The target is a winged helix-turn-helix domain-containing protein from Candidatus Marinimicrobia.

Target sequence: MSKMKITQCSQVLNHMLNFGGITSMQAFKAYGITRLSARIHDLEKAGFEISHEVVVQDDGIHYTRYKLKKEYSLGDYIKNRVAKELG

Starting binder sequence: QRERLLRRVRRRVERRLRRYVSESASRRERRRILREAIREIRRVLREIEEEDEEEDSEEEIKEFLELIVILNLALRELA

A model of the two together, with the target as the first chain:
Amino acid sequence: MSKMKITQCSQVLNHMLNFGGITSMQAFKAYGITRLSARIHDLEKAGFEISHEVVVQDDGIHYTRYKLKKEYSLGDYIKNRVAKELG
Amino acid sequence: QRERLLRRVRRRVERRLRRYVSESASRRERRRILREAIREIRRVLREIEEEDEEEDSEEEIKEFLELIVILNLALRELA
Repeated sequence: MSKMKITQCSQVLNHMLNFGGITSMQAFKAYGITRLSARIHDLEKAGFEISHEVVVQDDGIHYTRYKLKKEYSLGDYIKNRVAKELG
Repeated sequence: QRERLLRRVRRRVERRLRRYVSESASRRERRRILREAIREIRRVLREIEEEDEEEDSEEEIKEFLELIVILNLALRELA
């Protein structure tokens, strides 16, 4: 990645993990991120699988909520990377 | 040069994780191990971001971002 906004990308990833998804309003309020879609693009380019879900409210307002598709497991990481070295 | 640094940091984090899987490790010790690993990875990524040059270690950076997600998930499950 060129000069990627690594801190903002990390904040977006961890928000999606902790809260099940992220929207532009949440990203701005929580982290001062003004271009969430650009950060999502950076993450997808890096190989993260992210769903784009359009949410339409009764008042006609709509927005995109981004979610991590993949389930993550420390047990799998350890089994694949750490236990192999012990092996 | 940077790739070598990142691989050294990864190896150090993985060594911490060997203690994490120890059957004798308490829940409090496991939580501490996860926090220390996350802190170390964040420090290295912050240093990389503060540099004013394009970097060719994209795969390692992606892997560290993914590892932070994995570690934070595990830490939340211990709460």

All structures and outcomes here are computed predictions, and nothing was measured in a laboratory.

## Trial 1: K62R

K62, in the binder's third helix, lies against target A46, G47 and F48. Swapping it for arginine makes predicted binding stronger, and K62R enters the parent sequence. The arginine keeps A46 and F48 and adds a hydrogen bond to the A46 backbone. Its guanidinium group probably suits the exposed backbone at the end of this target helix.

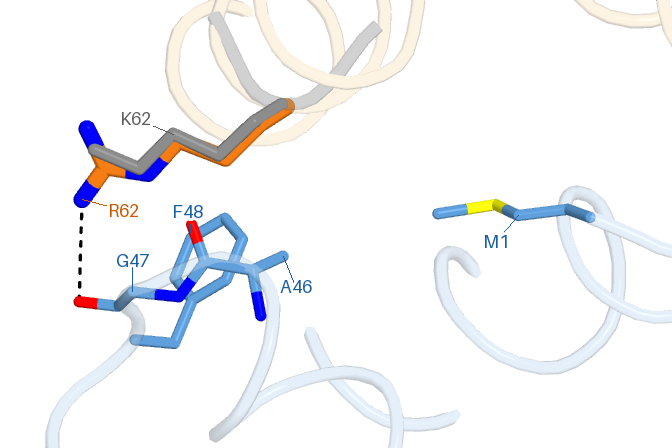
K62R with target A46, G47 and F48, showing the old side chain in gray, the new one in orange and target residues in blue. Only one of the repeated predictions is pictured each time, with dashes for its possible hydrogen bonds; the description keeps to bonds found in a majority of the models.

## Trial 2: E49A

Binder E49, in the second helix, rests against target I6 and T7, hydrogen bonding to both backbones and the T7 side chain. Predicted binding is weaker with alanine, and the swap is dropped. A49 touches only target K3. A methyl group cannot accept hydrogen bonds, so the design likely loses a polar anchor.

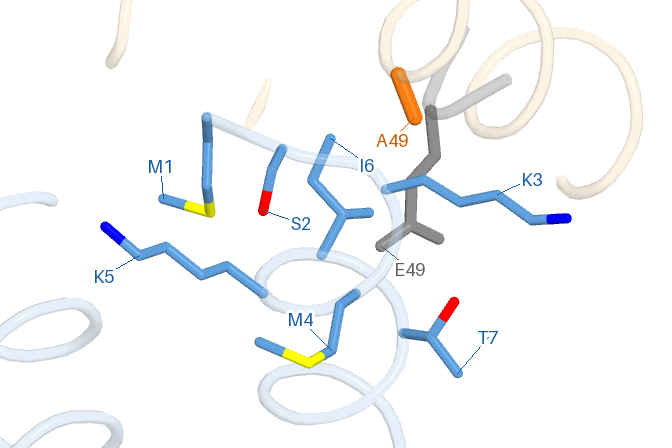
E49A with target residues M1 through T7.

## Trial 3: D52P

The binder's loop residue D52 only grazes target K3. Proline leaves predicted binding about the same and is not kept. P52 meets target S2 instead, apparently exchanging one marginal contact for another.

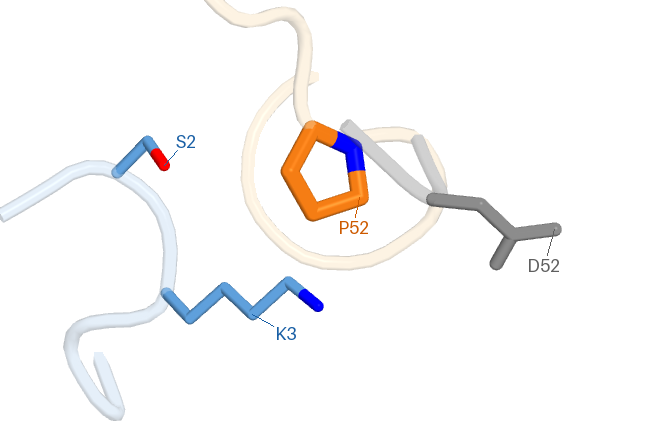
D52P with target S2 and K3, the old binder overlaid on the new pose.

## Trial 4: Y20L

Y20, in the binder's first helix, covers target L74 and I78. With leucine, predicted binding is much weaker, so tyrosine stays. L20 makes no lasting contact with the target. Although hydrophobic, it probably lacks the ring's reach and breadth.

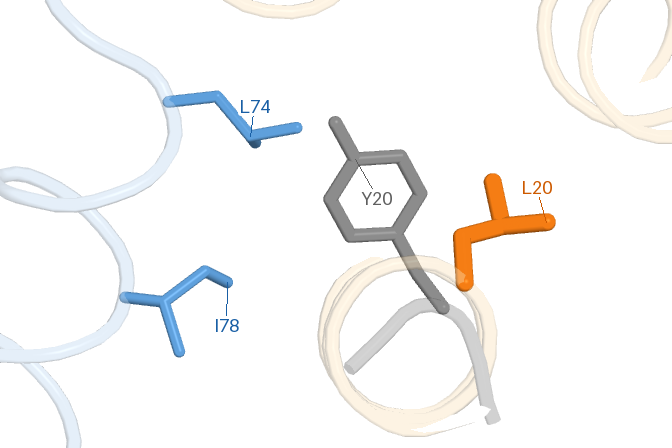
Y20L with target L74 and I78.

## Trial 5: R62L

Binder R62 touches target A46 and F48 and hydrogen bonds to the A46 backbone. Replacing it with leucine gives much weaker predicted binding, and arginine remains. L62 retains only a nonpolar contact with A46, and binder L65 also loses target F48. The position seems to need a long side chain with a polar tip.

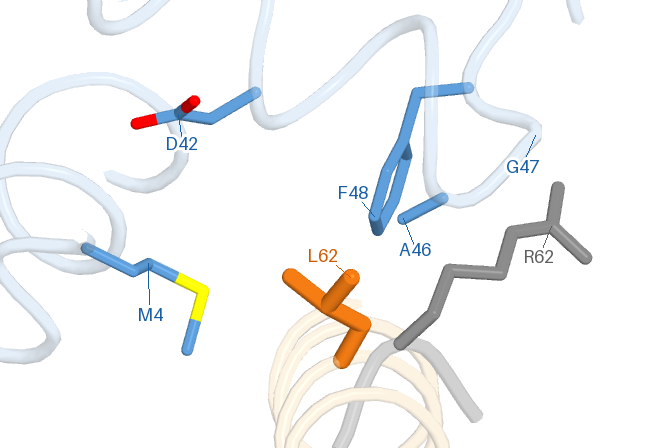
R62L with target D42, A46, G47 and F48.

## Trial 6: L45E

In the binder's second helix, L45 sits against target I6. Glutamate weakens predicted binding and is discarded. E45 still reaches I6 and gains a hydrogen bond to target S10, but binder E49 loses its I6 packing and one hydrogen bond to T7. The new bond probably cannot repay the cost of placing a charge beside a hydrophobic side chain.

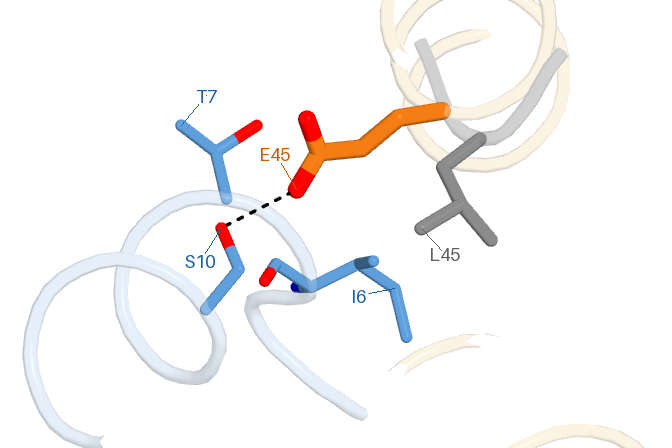
L45E with target I6, T7 and S10.

## Trial 7: L67I

Binder L67, in the third helix, leans on target Y77. Its isomer isoleucine yields weaker predicted binding, so the parent sequence stands. I67 also touches Y77, and the contacts do not explain the difference. Branching near the backbone may fit the helix less well.

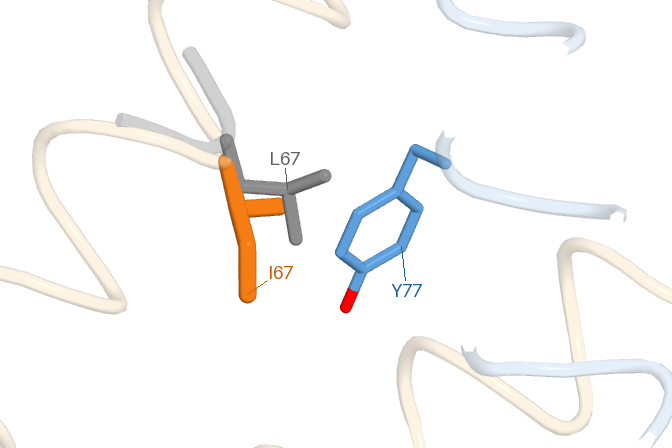
L67I with target Y77.

## Trial 8: Y20N

This swap puts asparagine in place of binder Y20, the ring that lies over target L74 and I78. Predicted binding becomes much weaker, and the swap is set aside. N20 holds no target residue, the binder shifts, and its L17 and V21 lose target Y77 and I78, respectively. Both shorter replacements lose the contact, suggesting that this patch needs a large side chain.

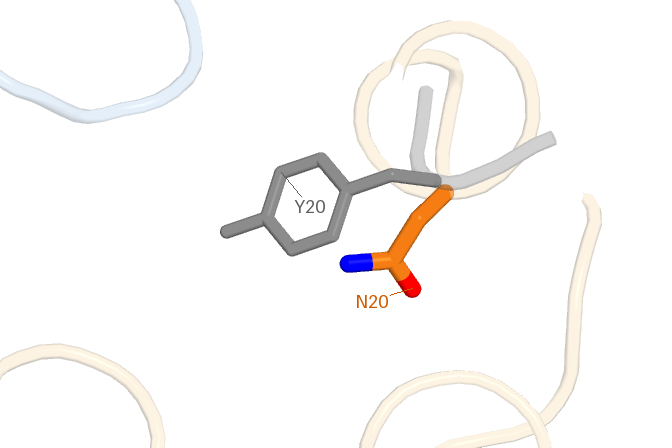
Y20N, with the old binder overlaid on the new pose and no target residue near enough to draw.

## Trial 9: L65R

L65, in the binder's third helix, contacts target S10 and F48. Predicted binding is essentially unchanged with arginine, and leucine is retained. The binder adopts a different pose, with R65 against target M1 and A46 and near the like charge of K45. The tie therefore says little about whether arginine fits the original site.

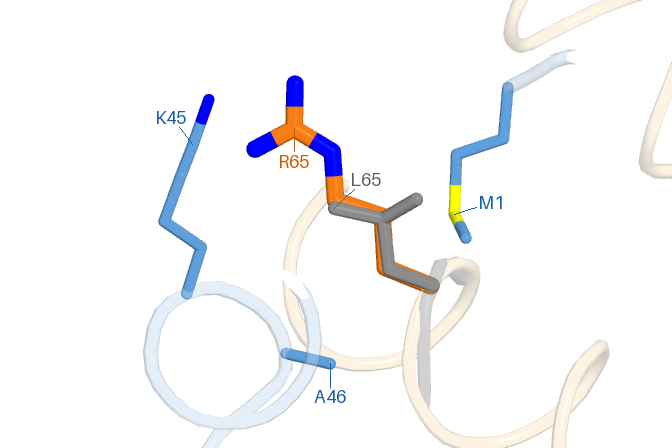
L65R with target M1, K45 and A46, the old binder overlaid on the new pose.

## Trial 10: E14I

Binder E14, in the first helix, forms a salt bridge with target R81, hydrogen bonds to Y77 and touches V82, while lying near the like-charged E85. Isoleucine makes predicted binding weaker and is not adopted. I14 rests against R81 and E85 without polar bonds, and the salt bridge from binder R18 to target E85 also disappears. Those pairings likely outweigh any relief of repulsion.

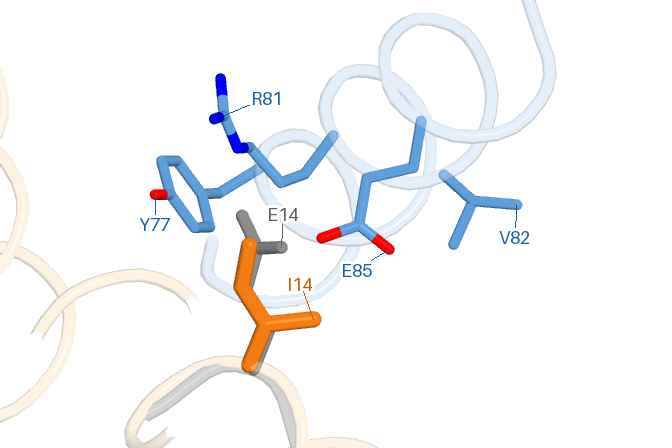
E14I with target Y77, R81, V82 and E85.

## Trial 11: E58L

E58, early in the binder's third helix, has no consistent contact with the target. With leucine there, predicted binding is stronger, and E58L joins K62R in the parent sequence. L58 nestles against target K5, C9 and D42. It probably adds buried surface around the cysteine, where a glutamate would face an unfavorable negative charge on D42.

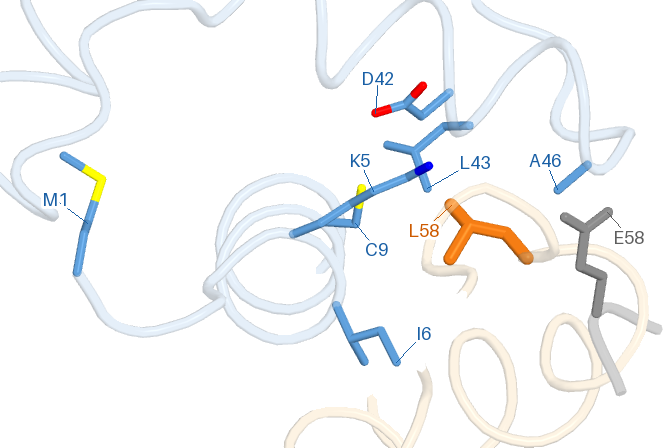
E58L with target K5, I6, C9, D42 and L43.

## Trial 12: D56L

D56 lies in the loop before the binder's third helix and does not regularly touch the target. Leucine produces much weaker predicted binding, so aspartate stays. L56 gains a contact with target I6, which does not account for the loss. Aspartate may help shape the loop or the start of the helix.

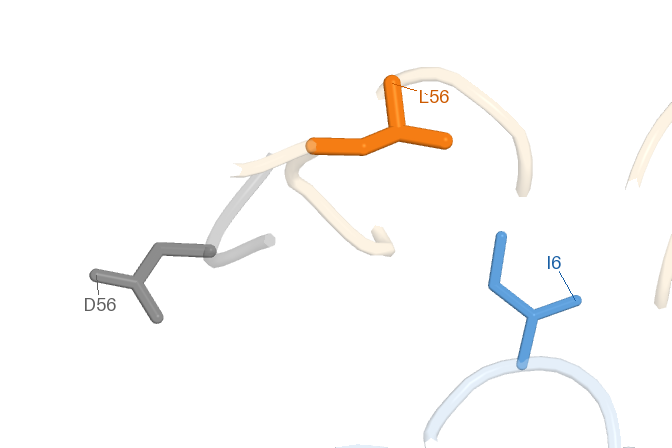
D56L with target I6, the old binder overlaid on the new pose.

## Trial 13: A74V

The binder's A74, in the third helix, touches the target's L74. Predicted binding weakens with valine, and the swap is rejected. V74 meets the same leucine and gains no partner. The contacts give no clear cause, though a branched side chain may crowd the site or suit the helix poorly.

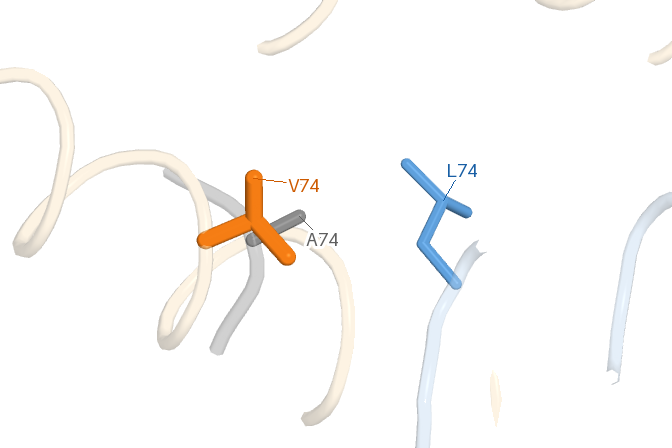
Binder swap A74V with target L74.

## Trial 14: E36Q

E36, in the binder's second helix, has no stable partner on the target. Glutamine makes no appreciable difference to predicted binding and is not carried forward. Q36 likewise stays clear of the target, so this charge seems to matter little.

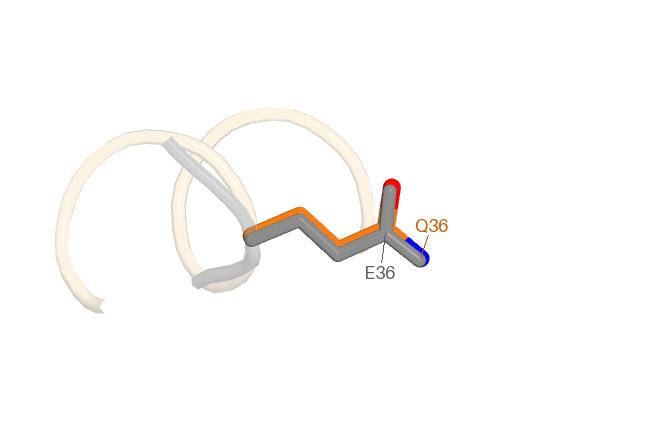
E36Q, with no target residue near enough to draw.

## Trial 15: E63Q

In the current parent sequence, third-helix residue E63 forms a salt bridge with target R81. The neutral glutamine gives weaker predicted binding, and glutamate is kept. Q63 no longer engages the target, and binder E49 loses backbone hydrogen bonds to target M4 and K5. Because the two side chains are similar in size, the missing charge is the likely cause.

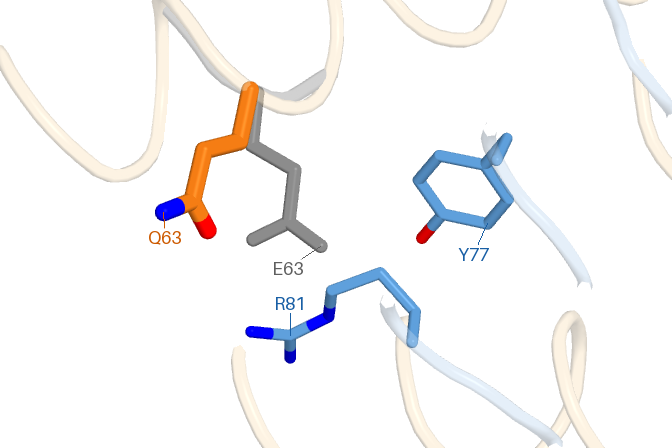
E63Q with target Y77 and R81.

## Trial 16: D56I

Isoleucine replaces binder D56, the loop residue with no regular target contact. Predicted binding is weaker, and the parent sequence is unchanged. I56 just brushes target K5 and I6. Both hydrophobic swaps here lose ground, consistent with a role for aspartate in the binder's own structure.

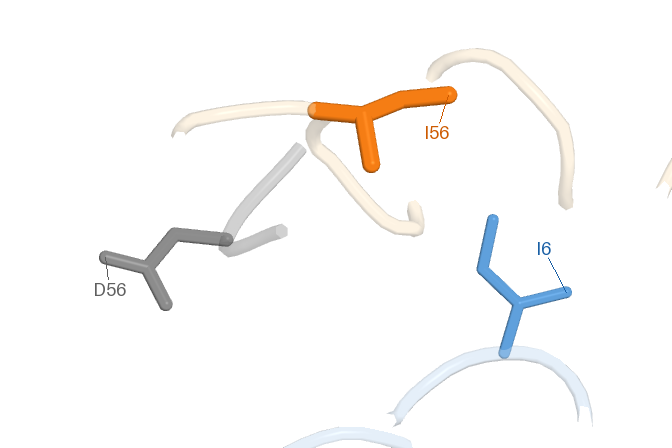
D56I with target I6, the old binder overlaid on the new pose.

## The final design

The best design carries K62R and E58L. Its interface is modelled with confidence, and its predicted binding is much stronger than that of the starting design.

Final binder sequence: QRERLLRRVRRRVERRLRRYVSESASRRERRRILREAIREIRRVLREIEEEDEEEDSLEEIREFLELIVILNLALRELA

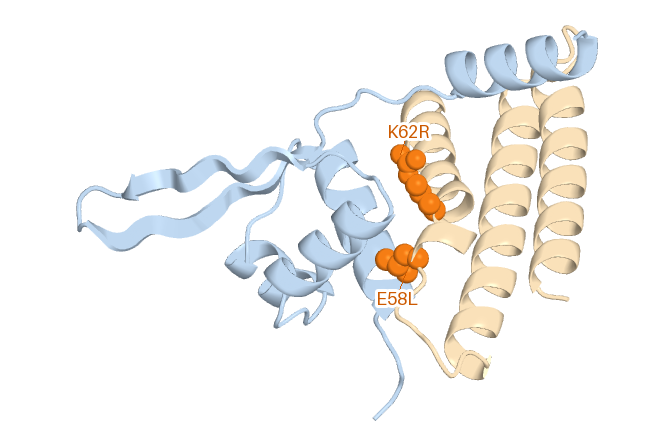
The final complex, with the target in pale blue, the binder in pale orange and the changed side chains, L58 and R62, as orange spheres.

## What the predictions favor

The predictions favor hydrophobic cover over two target surfaces. At target L74, Y77 and I78, the binder does best with a large ring at position 20, leucine at 67 and a small alanine at 74. Around target I6 and C9, they favor leucines at binder positions 45 and 58.

Polar side chains complete the modelled interface. Binder E49 hydrogen bonds to the target backbone from M4 to T7, while E14 and E63 pair with target R81. Arginine is the best residue tried at binder position 62, beside target G47 and F48, although its hydrogen bond to A46 is absent from the final model.

The swaps to avoid, by these predictions, are those that shorten binder Y20 or R62, remove the acids at 14, 49 or 63, put glutamate at 45, or introduce β-branched residues at 67 or 74. Hydrophobic replacements for binder D56 are also disfavored, even when they add a target contact.